Editing an antibody against an archaeal winged helix-turn-helix regulator

The starting design is an antibody Fv that sits against a mostly helical surface of its target, a winged helix-turn-helix transcriptional regulator from Archaea. All structures and binding outcomes here are computed predictions, and none has been measured.

Target: MKDDKFLKCIVDANRRKILKFLGEGEKCVNEISEFTGIEQSLVSHHLKMLRDCGLVKGRQDGKKTMYSLSDDEIYSIIKMIEKVAYKIIKECE

Starting design: VH: QVQLVQSGAEVKKPGASVKVSCKASGYTFTDYAMHWVRQAPGQGLEWMGYIRPYSGSTKYNEKFKGKATMTSDTSASTAYMELSSLRSDDTAVYYCARLDEEDYIDEDYWGQGTTVTVSS VL: DIVMTQSPSTLSASVGDRVTITCKASQSVFLQFAWYQQKPGKAPKLLISDAIFLQSGVPSRFSGSGSGTEFTLTISSLQPDDFATYFCQQELRILLTFGQGTKLEIK

This is the structural model for those sequences.
């Protein structure tokens, strides 16, 4: 159960998409919204959830908050989970 | 069928510039980054950077900042890479590539390469 | 900047041999690592992504292992089609670096 908070935070596909984009480095809400196609207020909601679960950190840069992964390995973990899940589904077909 | 078709070979004099094109087909051009990779004669691969066509956002290898400029035309599904102030050591084959590691399908797509020769 | 160092630079081998190519990263790249094959006059081709995932259509004699700073490409039984140059590549924060290459030649 030590990983329940982490797992619950990444169940949402939009949050995984945000986490993967942050693999490039720091982004503001506007950049995340443009890349993901997710409306800015919803992006902000997801970032709050990701911050609360410790997967994302914020740094104030003037009037904007710059968001980044708390650990670069988060990107690789999310990518690996999705690749394995896809492979399993394809083999069952 | 994903295809990346690059512009033809170029011969340039030192100090000139060159703009290499990469026309994409078979996928939604704005969904993926376009990478540029060079290979000097008899040498290894050097990553130059990428452009994200949706936003025009770029990331450059520090070595090529000021040398290369990456742009795209989303209406033509075409990426461009311009090299300025050419020198003889810019002679290489230049590849565009879609290096897609997020789509659950582990395939890369490369252009055929564009040979740029810089000689006096 | 992350430096990728391959060894050996050139490897001479015979059909049927087991060969091993190594790649060392100057800092941990976790699993953000790939192997490419390139034949003369052609673009590179992805063989293995995320250090261990064999690409579709790549023969099972190819395998990848490692994580962090040390990675290995193994060909269990060389075939004539395998004589090529092999590159490792890291992509931490989508800032790609290739190794200098290993040329695999027929003995």
């Amino acid at each position: 159960m030590k990983d329940d908070k982490f797992l619950k935070c990444i169940v949402d596909a939009n949050r995984r998409k945000i986490l993967k984009f942050l693999g490039e480095g720091e982004k503001c809400v506007n950049e995340i919204s443009e890349f993901t196609g997710i409306e800015q207020s919803l992006v902000s909601h997801h970032l709050k959830m990701l911050r609360d679960c410790g997967l994302v950190k914020g740094r104030q840069d003037g009037k904007k908050t710059m968001y980044s992964l708390s650990d670069d390995e988060i990107y690789s973990i999310i990518k690996m989970i999705e690749k394995v899940a896809y492979k399993i589904i394809k083999e069952c077909e | 069928q994903v295809q990346l078709v690059q512009s033809g070979a170029e011969v340039k004099k030192p100090g000139a510039s060159v703009k290499v094109s990469c026309k994409a087909s078979g996928y939604t051009f704005t969904d993926y980054a376009m990478h540029w990779v060079r290979q000097a004669p008899g040498q290894g691969l050097e990553w130059m950077g990428y452009i994200r066509p949706y936003s025009g956002s770029t990331k450059y290898n520090e070595k090529f900042k000021g040398k290369a400029t990456m742009t795209s035309d989303t209406s033509a599904s075409t990426a461009y890479m311009e090299l300025s102030s050419l020198r003889s050591d810019d002679t290489a084959v230049y590849y565009c590539a879609r290096l897609d590691e997020e789509d659950y399908i582990d395939e890369d797509y490369w252009g055929q390469g564009t040979t740029v020769t810089v000689s006096s | 900047d992350i430096v990728m160092t391959q060894s050996p630079s050139t490897l001479s081998a015979s059909v049927g041999d087991r060969v091993t190519i190594t790649c060392k990263a100057s800092q941990s790249v976790f699993l953000q690592f790939a192997w490419y094959q390139q034949k003369p006059g052609k673009a590179p081709k992805l063989l293995i992504s995320d250090a261990i995932f064999l690409q579709s259509g790549v023969p099972s004699r190819f395998s990848g292992s490692g994580s962090g700073t040390e990675f290995t490409l193994t060909i269990s039984s060389l075939q004539p089609d395998d004589f090529a140059t092999y590159f490792c590549q890291q992509e931490l924060r989508i800032l790609l670096t290739f190794g200098q290459g290993t040329k695999l030649e027929i003995k």

Binder residues are labelled VH or VL and numbered sequentially along each chain. VH Y50, R52 and K59 gather around target E24. The target's K79 and K83 meet an acidic cluster of VH E101, VH D106, VL D50 and VL E91, while VL F53 rests on target M80 and V84.

Does VL E91→W improve predicted binding, or is it a liability?

Result: It's a liability. The glutamate in CDR-L3 forms a salt bridge with target K79, and the mutant cannot be placed reliably on the target. A bulky indole may fit poorly in this polar spot.

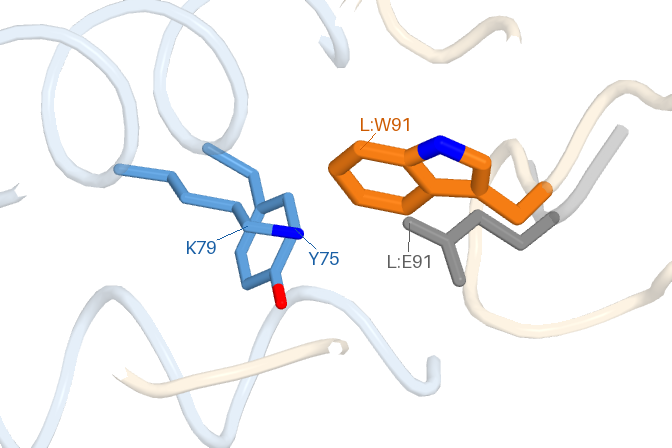
VL E91→W near target Y75 and K79, with the old side chain gray, the new one orange and target residues blue. Here and below, any dashes link polar atoms that lie close in one sampled model; only those that persist from model to model count as bonds in the text.

Is predicted binding preserved in the VL F30→Y + VL S49→D mutant?

Result: No, it's reduced. VL F30 originally lies against target E73 and S76, and the framework residue VL S49 hydrogen-bonds to target K83. The mutant has no dependable pose, and neither edit can be blamed alone.

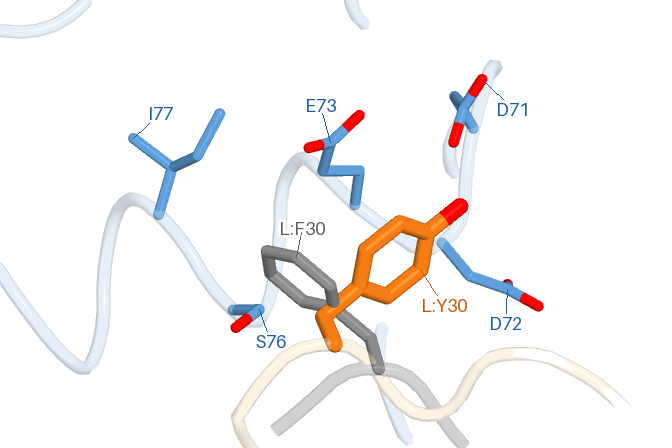
VL F30→Y beside target D72, E73 and S76.

Does VL F53→W + VL L92→R make a better or a worse binder in the model?

Result: A worse binder. VL F53 in CDR-L2 covers hydrophobic target M80 and V84, whereas VL L92 only grazes target D72. Tryptophan may be a poorer shape for that patch, but the new contacts are uncertain.

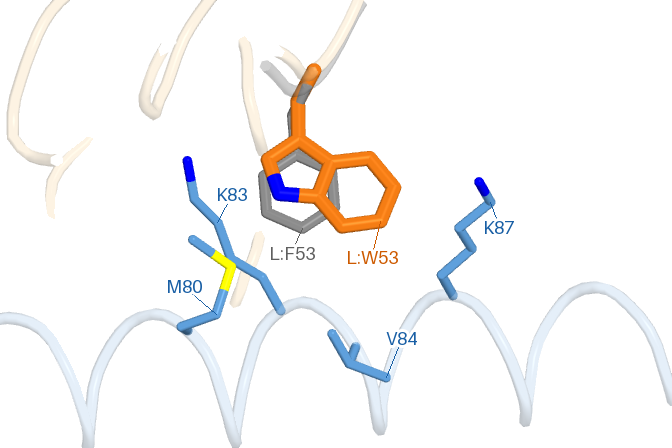
VL F53→W with target M80, K83 and V84.

What consequence does VH R52→Y + VL F53→L have for predicted binding?

Result: Binding becomes weaker. VH R52 in CDR-H2 pairs with target E24 and leans on target F35. Tyrosine cannot supply its charge, and leucine removes the flat ring at VL 53. Either could matter, though no trustworthy pose emerges.

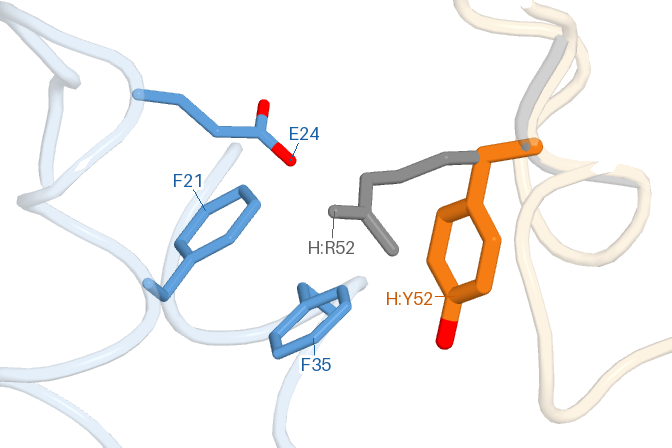
VH R52→Y, overlaid on the earlier pose, with target F21, E24 and F35.

Does VH Y54→N + VL F30→K push the predicted affinity up or down?

Result: Down. Two aromatic rings go, one from beside target E34 and the other from beside target E73 and S76. Lost packing is a plausible cause, but the mutant's placement is unresolved.

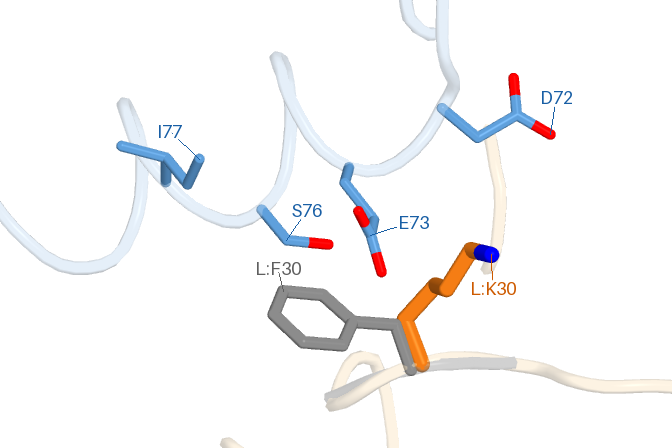
VL F30→K near target D72, E73 and S76.

Is VH Y104→R + VL F53→M expected to improve binding, or is it a liability?

Result: It's a liability. VH Y104 in CDR-H3 lies against target E82 and Y86. Methionine keeps VL 53 hydrophobic but trades a rigid ring for a flexible chain. Without a reliable pose, the cause stays open.

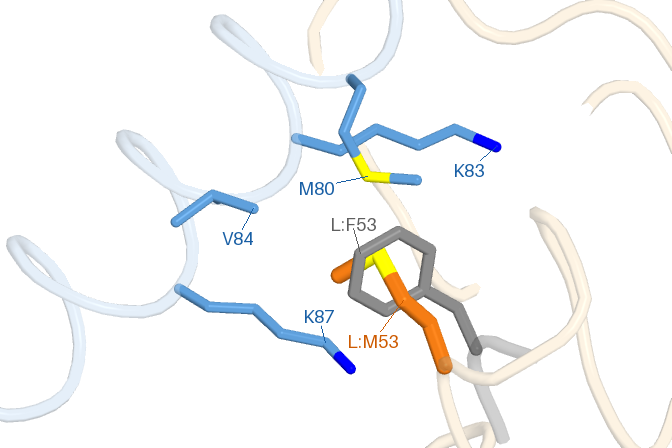
VL F53→M facing target M80, K83 and V84.

Is modelled binding preserved with VL Q32→P + VL D50→E?

Result: No, it's reduced. VL Q32 touches target Y75 and hydrogen-bonds to target S76, while VL D50 bridges target K79 and K83. Proline could distort CDR-L1, and glutamate could misplace the charge, although the mutant's structure is too uncertain to say.

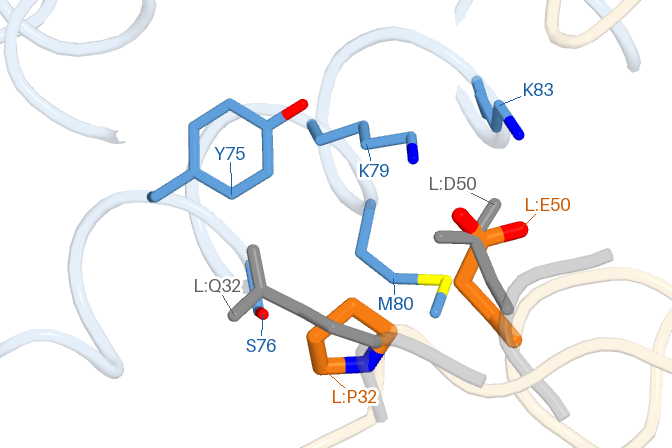
VL Q32→P + VL D50→E, overlaid on the earlier pose, with target Y75, S76, K79 and K83.

What does VH D106→G + VL Q32→V do to predicted binding?

Result: Binding becomes weaker. Glycine cannot make the salt bridge from VH 106 to target K83, and valine cannot make glutamine's hydrogen bond to target S76. These losses may contribute, but the model finds no convincing arrangement.

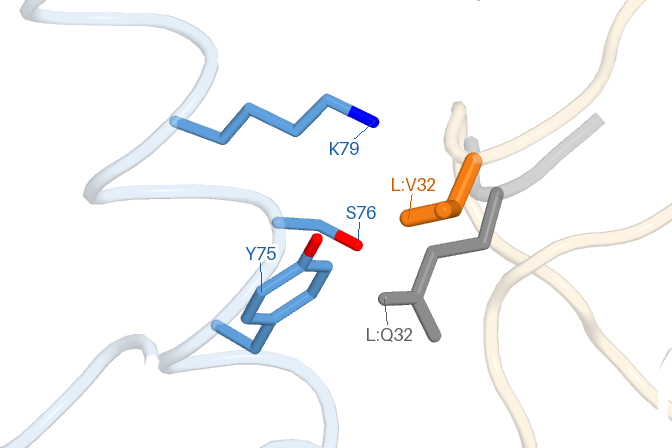
VL Q32→V, overlaid on the earlier pose, with target Y75, S76 and K79.

Does VH Y54→R + VH E101→F move the computed affinity up or down?

Result: Up. VH R54 only brushes target E34 and F35, where tyrosine rested on E34. VH 101 exchanges its salt bridge with target K79 for a backbone hydrogen bond to target Y75, and VH E102 now sits near the like-charged target E24. These contacts do not readily explain the gain. Both edits carry forward in the best design so far.

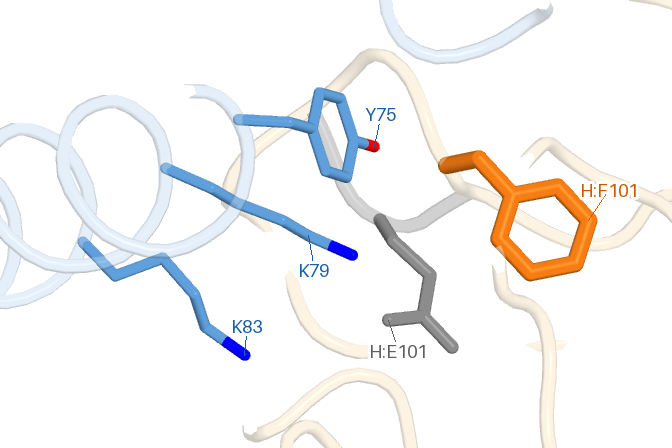
VH E101→F among target Y75, K79 and K83.

Does VH Y104→H + VL F53→Q improve predicted binding, or is it a liability?

Result: It's a large liability. Beforehand, VH Y104 contacts target E82, K83 and Y86, and VL F53 covers target M80, K83 and V84. The mutant has no credible pose. Polar glutamine may suit the hydrophobic patch poorly, though this pair alone cannot separate the edits.

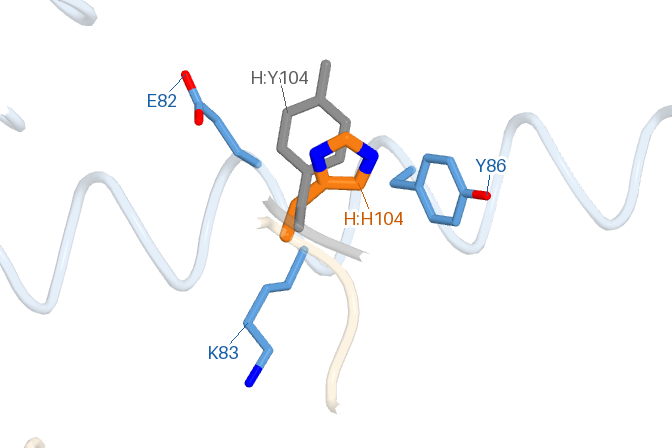
VH Y104→H near target E82, K83 and Y86.

Is predicted binding preserved in the VH E102→L mutant?

Result: Preserved and improved. The glutamate puts a negative charge close to target E24, whereas leucine nestles against target F21, E24 and F35. This lone edit probably both relieves repulsion and gives the aromatic rings a hydrophobic partner. It joins the best design so far.

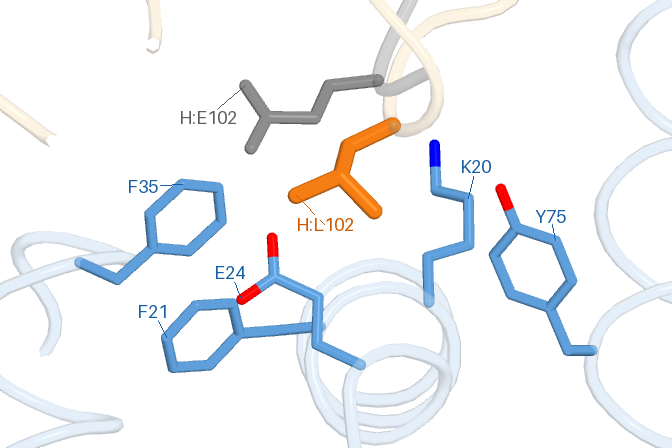
VH E102→L with target F21, E24 and F35.

Is VL S49→E + VL R93→K predicted to give a better or a worse binder?

Result: A worse binder. VL E49 replaces a hydrogen bond to target K83 with a salt bridge, and VH D100 gains one there as VH D106 loses its own. VL K93 keeps the salt bridge to target D72 but loses arginine's packing. Hydrogen bonds from VH K59 to target E24 and VH F101 to target K79 also disappear. The new charge pairs apparently fail to repay these losses.

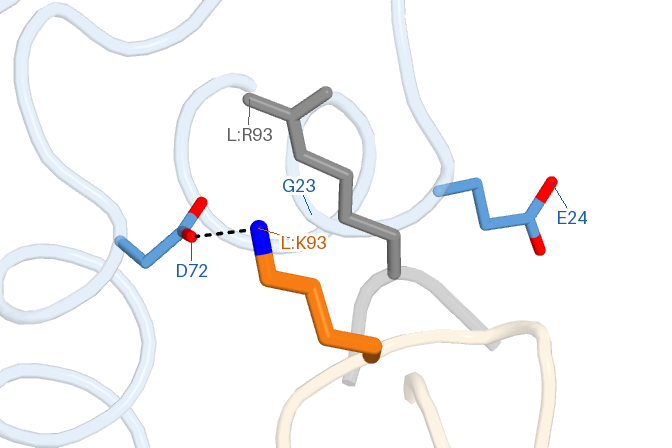
VL R93→K near target G23, E24 and D72.

What consequence does VH R54→H + VH Y104→H have for modelled binding?

Result: Essentially none. VH 54 still just skims target E34, and VH H104 keeps tyrosine's contacts with target E82, K83 and Y86. This tolerance points to VL F53→Q as the likelier cause of the earlier large drop, though the background differs. Neither histidine is kept.

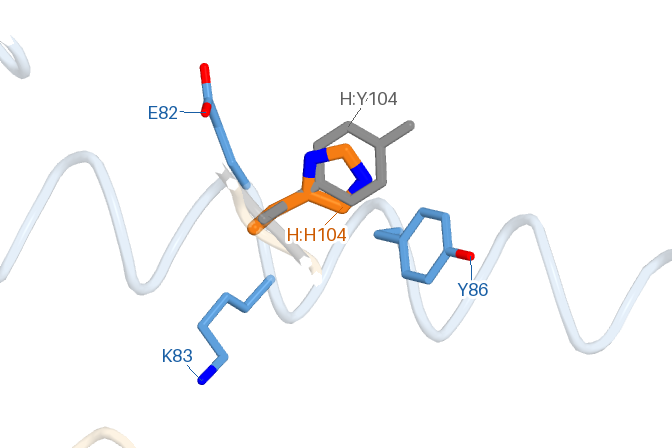
VH Y104→H alongside target E82, K83 and Y86.

Does VH Y104→P + VL I94→G push the expected affinity up or down?

Result: Up. Proline retains target E82 and K83 but leaves Y86, and glycine gives up most of isoleucine's contact with target E24. Elsewhere, VH L102 reaches target K20 and VL E91 gains a hydrogen bond to target Y75, while VH F101 loses its bond to Y75 and VL D50 its packing against target K79. The loops may settle more favorably, but neither edit can take sole credit. Both enter the best design so far.

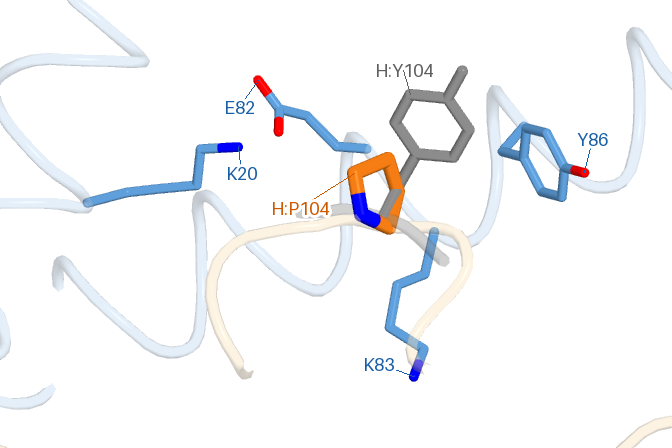
VH Y104→P with target K20, E82, K83 and Y86.

Does VH F101→Y + VL E91→Q improve computed binding, or is it a liability?

Result: Neither; it's neutral. VH Y101 keeps the backbone hydrogen bond to target K79 and adds bonds to target E24 and Y75. VL Q91 loses glutamate's hold on target Y75 and K79. Gains and losses may cancel, and the pair is not carried forward.

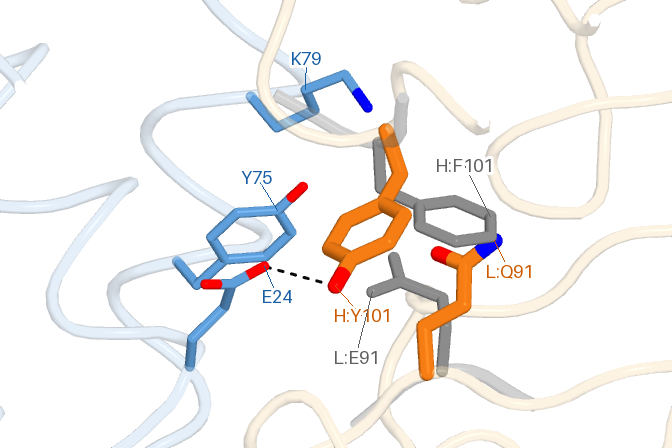
VH F101→Y + VL E91→Q around target E24, Y75 and K79.

Is predicted binding preserved with VL Q32→R?

Result: Yes, essentially preserved. Arginine stays against target Y75 but moves its hydrogen bond from target S76 to the backbone of target G23. Meanwhile, target K79 gains a salt bridge to VH D106 and loses one to VL E91. It looks like an even trade, and the glutamine stays.

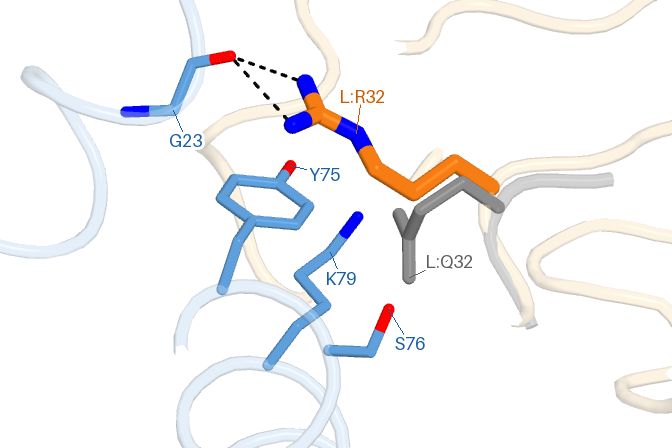
VL Q32→R with target G23, Y75, S76 and K79.

The best design overall carries VH Y54→R + VH E101→F + VH E102→L + VH Y104→P + VL I94→G. It is predicted to bind far better than the start, with a confidently modelled interface.

Final design: VH: QVQLVQSGAEVKKPGASVKVSCKASGYTFTDYAMHWVRQAPGQGLEWMGYIRPRSGSTKYNEKFKGKATMTSDTSASTAYMELSSLRSDDTAVYYCARLDFLDPIDEDYWGQGTTVTVSS VL: DIVMTQSPSTLSASVGDRVTITCKASQSVFLQFAWYQQKPGKAPKLLISDAIFLQSGVPSRFSGSGSGTEFTLTISSLQPDDFATYFCQQELRGLLTFGQGTKLEIK

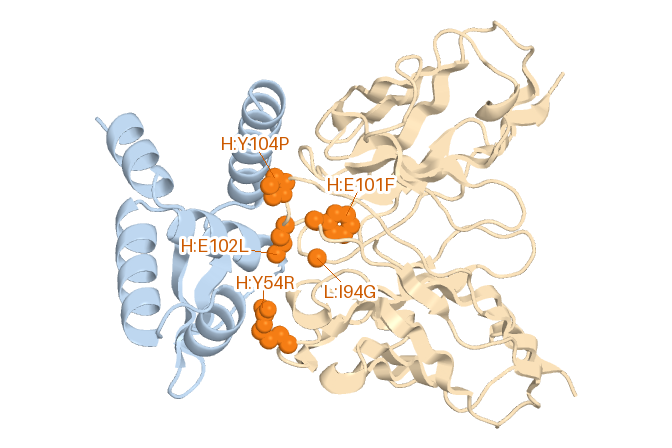
The whole final complex, with the target pale blue, the binder pale orange and side chains that differ from the start as orange spheres.

Against this target, the predictions favor a hydrophobic side chain at VH 102, where leucine meets target K20, F21, F35 and Y75. This is the only gain traced to a single edit. VH R54 with VH F101, and VH P104 with VL G94, are supported only as pairs. Phenylalanine at VL 53, over target M80, also looks worth keeping, since every replacement fares worse, although each comes with a second edit.

Around that packing, the favored design matches charges. VH R52 pairs with target E24, backed by hydrogen bonds from VH Y50 and K59, and VL R93 pairs with target D72. The acids VL D50, VL E91 and VH D106 serve target K79 and K83, while VL 32 accepts a long polar side chain, either glutamine or arginine. The predictions argue against an acid at VH 102, tryptophan at VL 91 and, more tentatively, an extra acid at VL 49, where target K83 already has partners.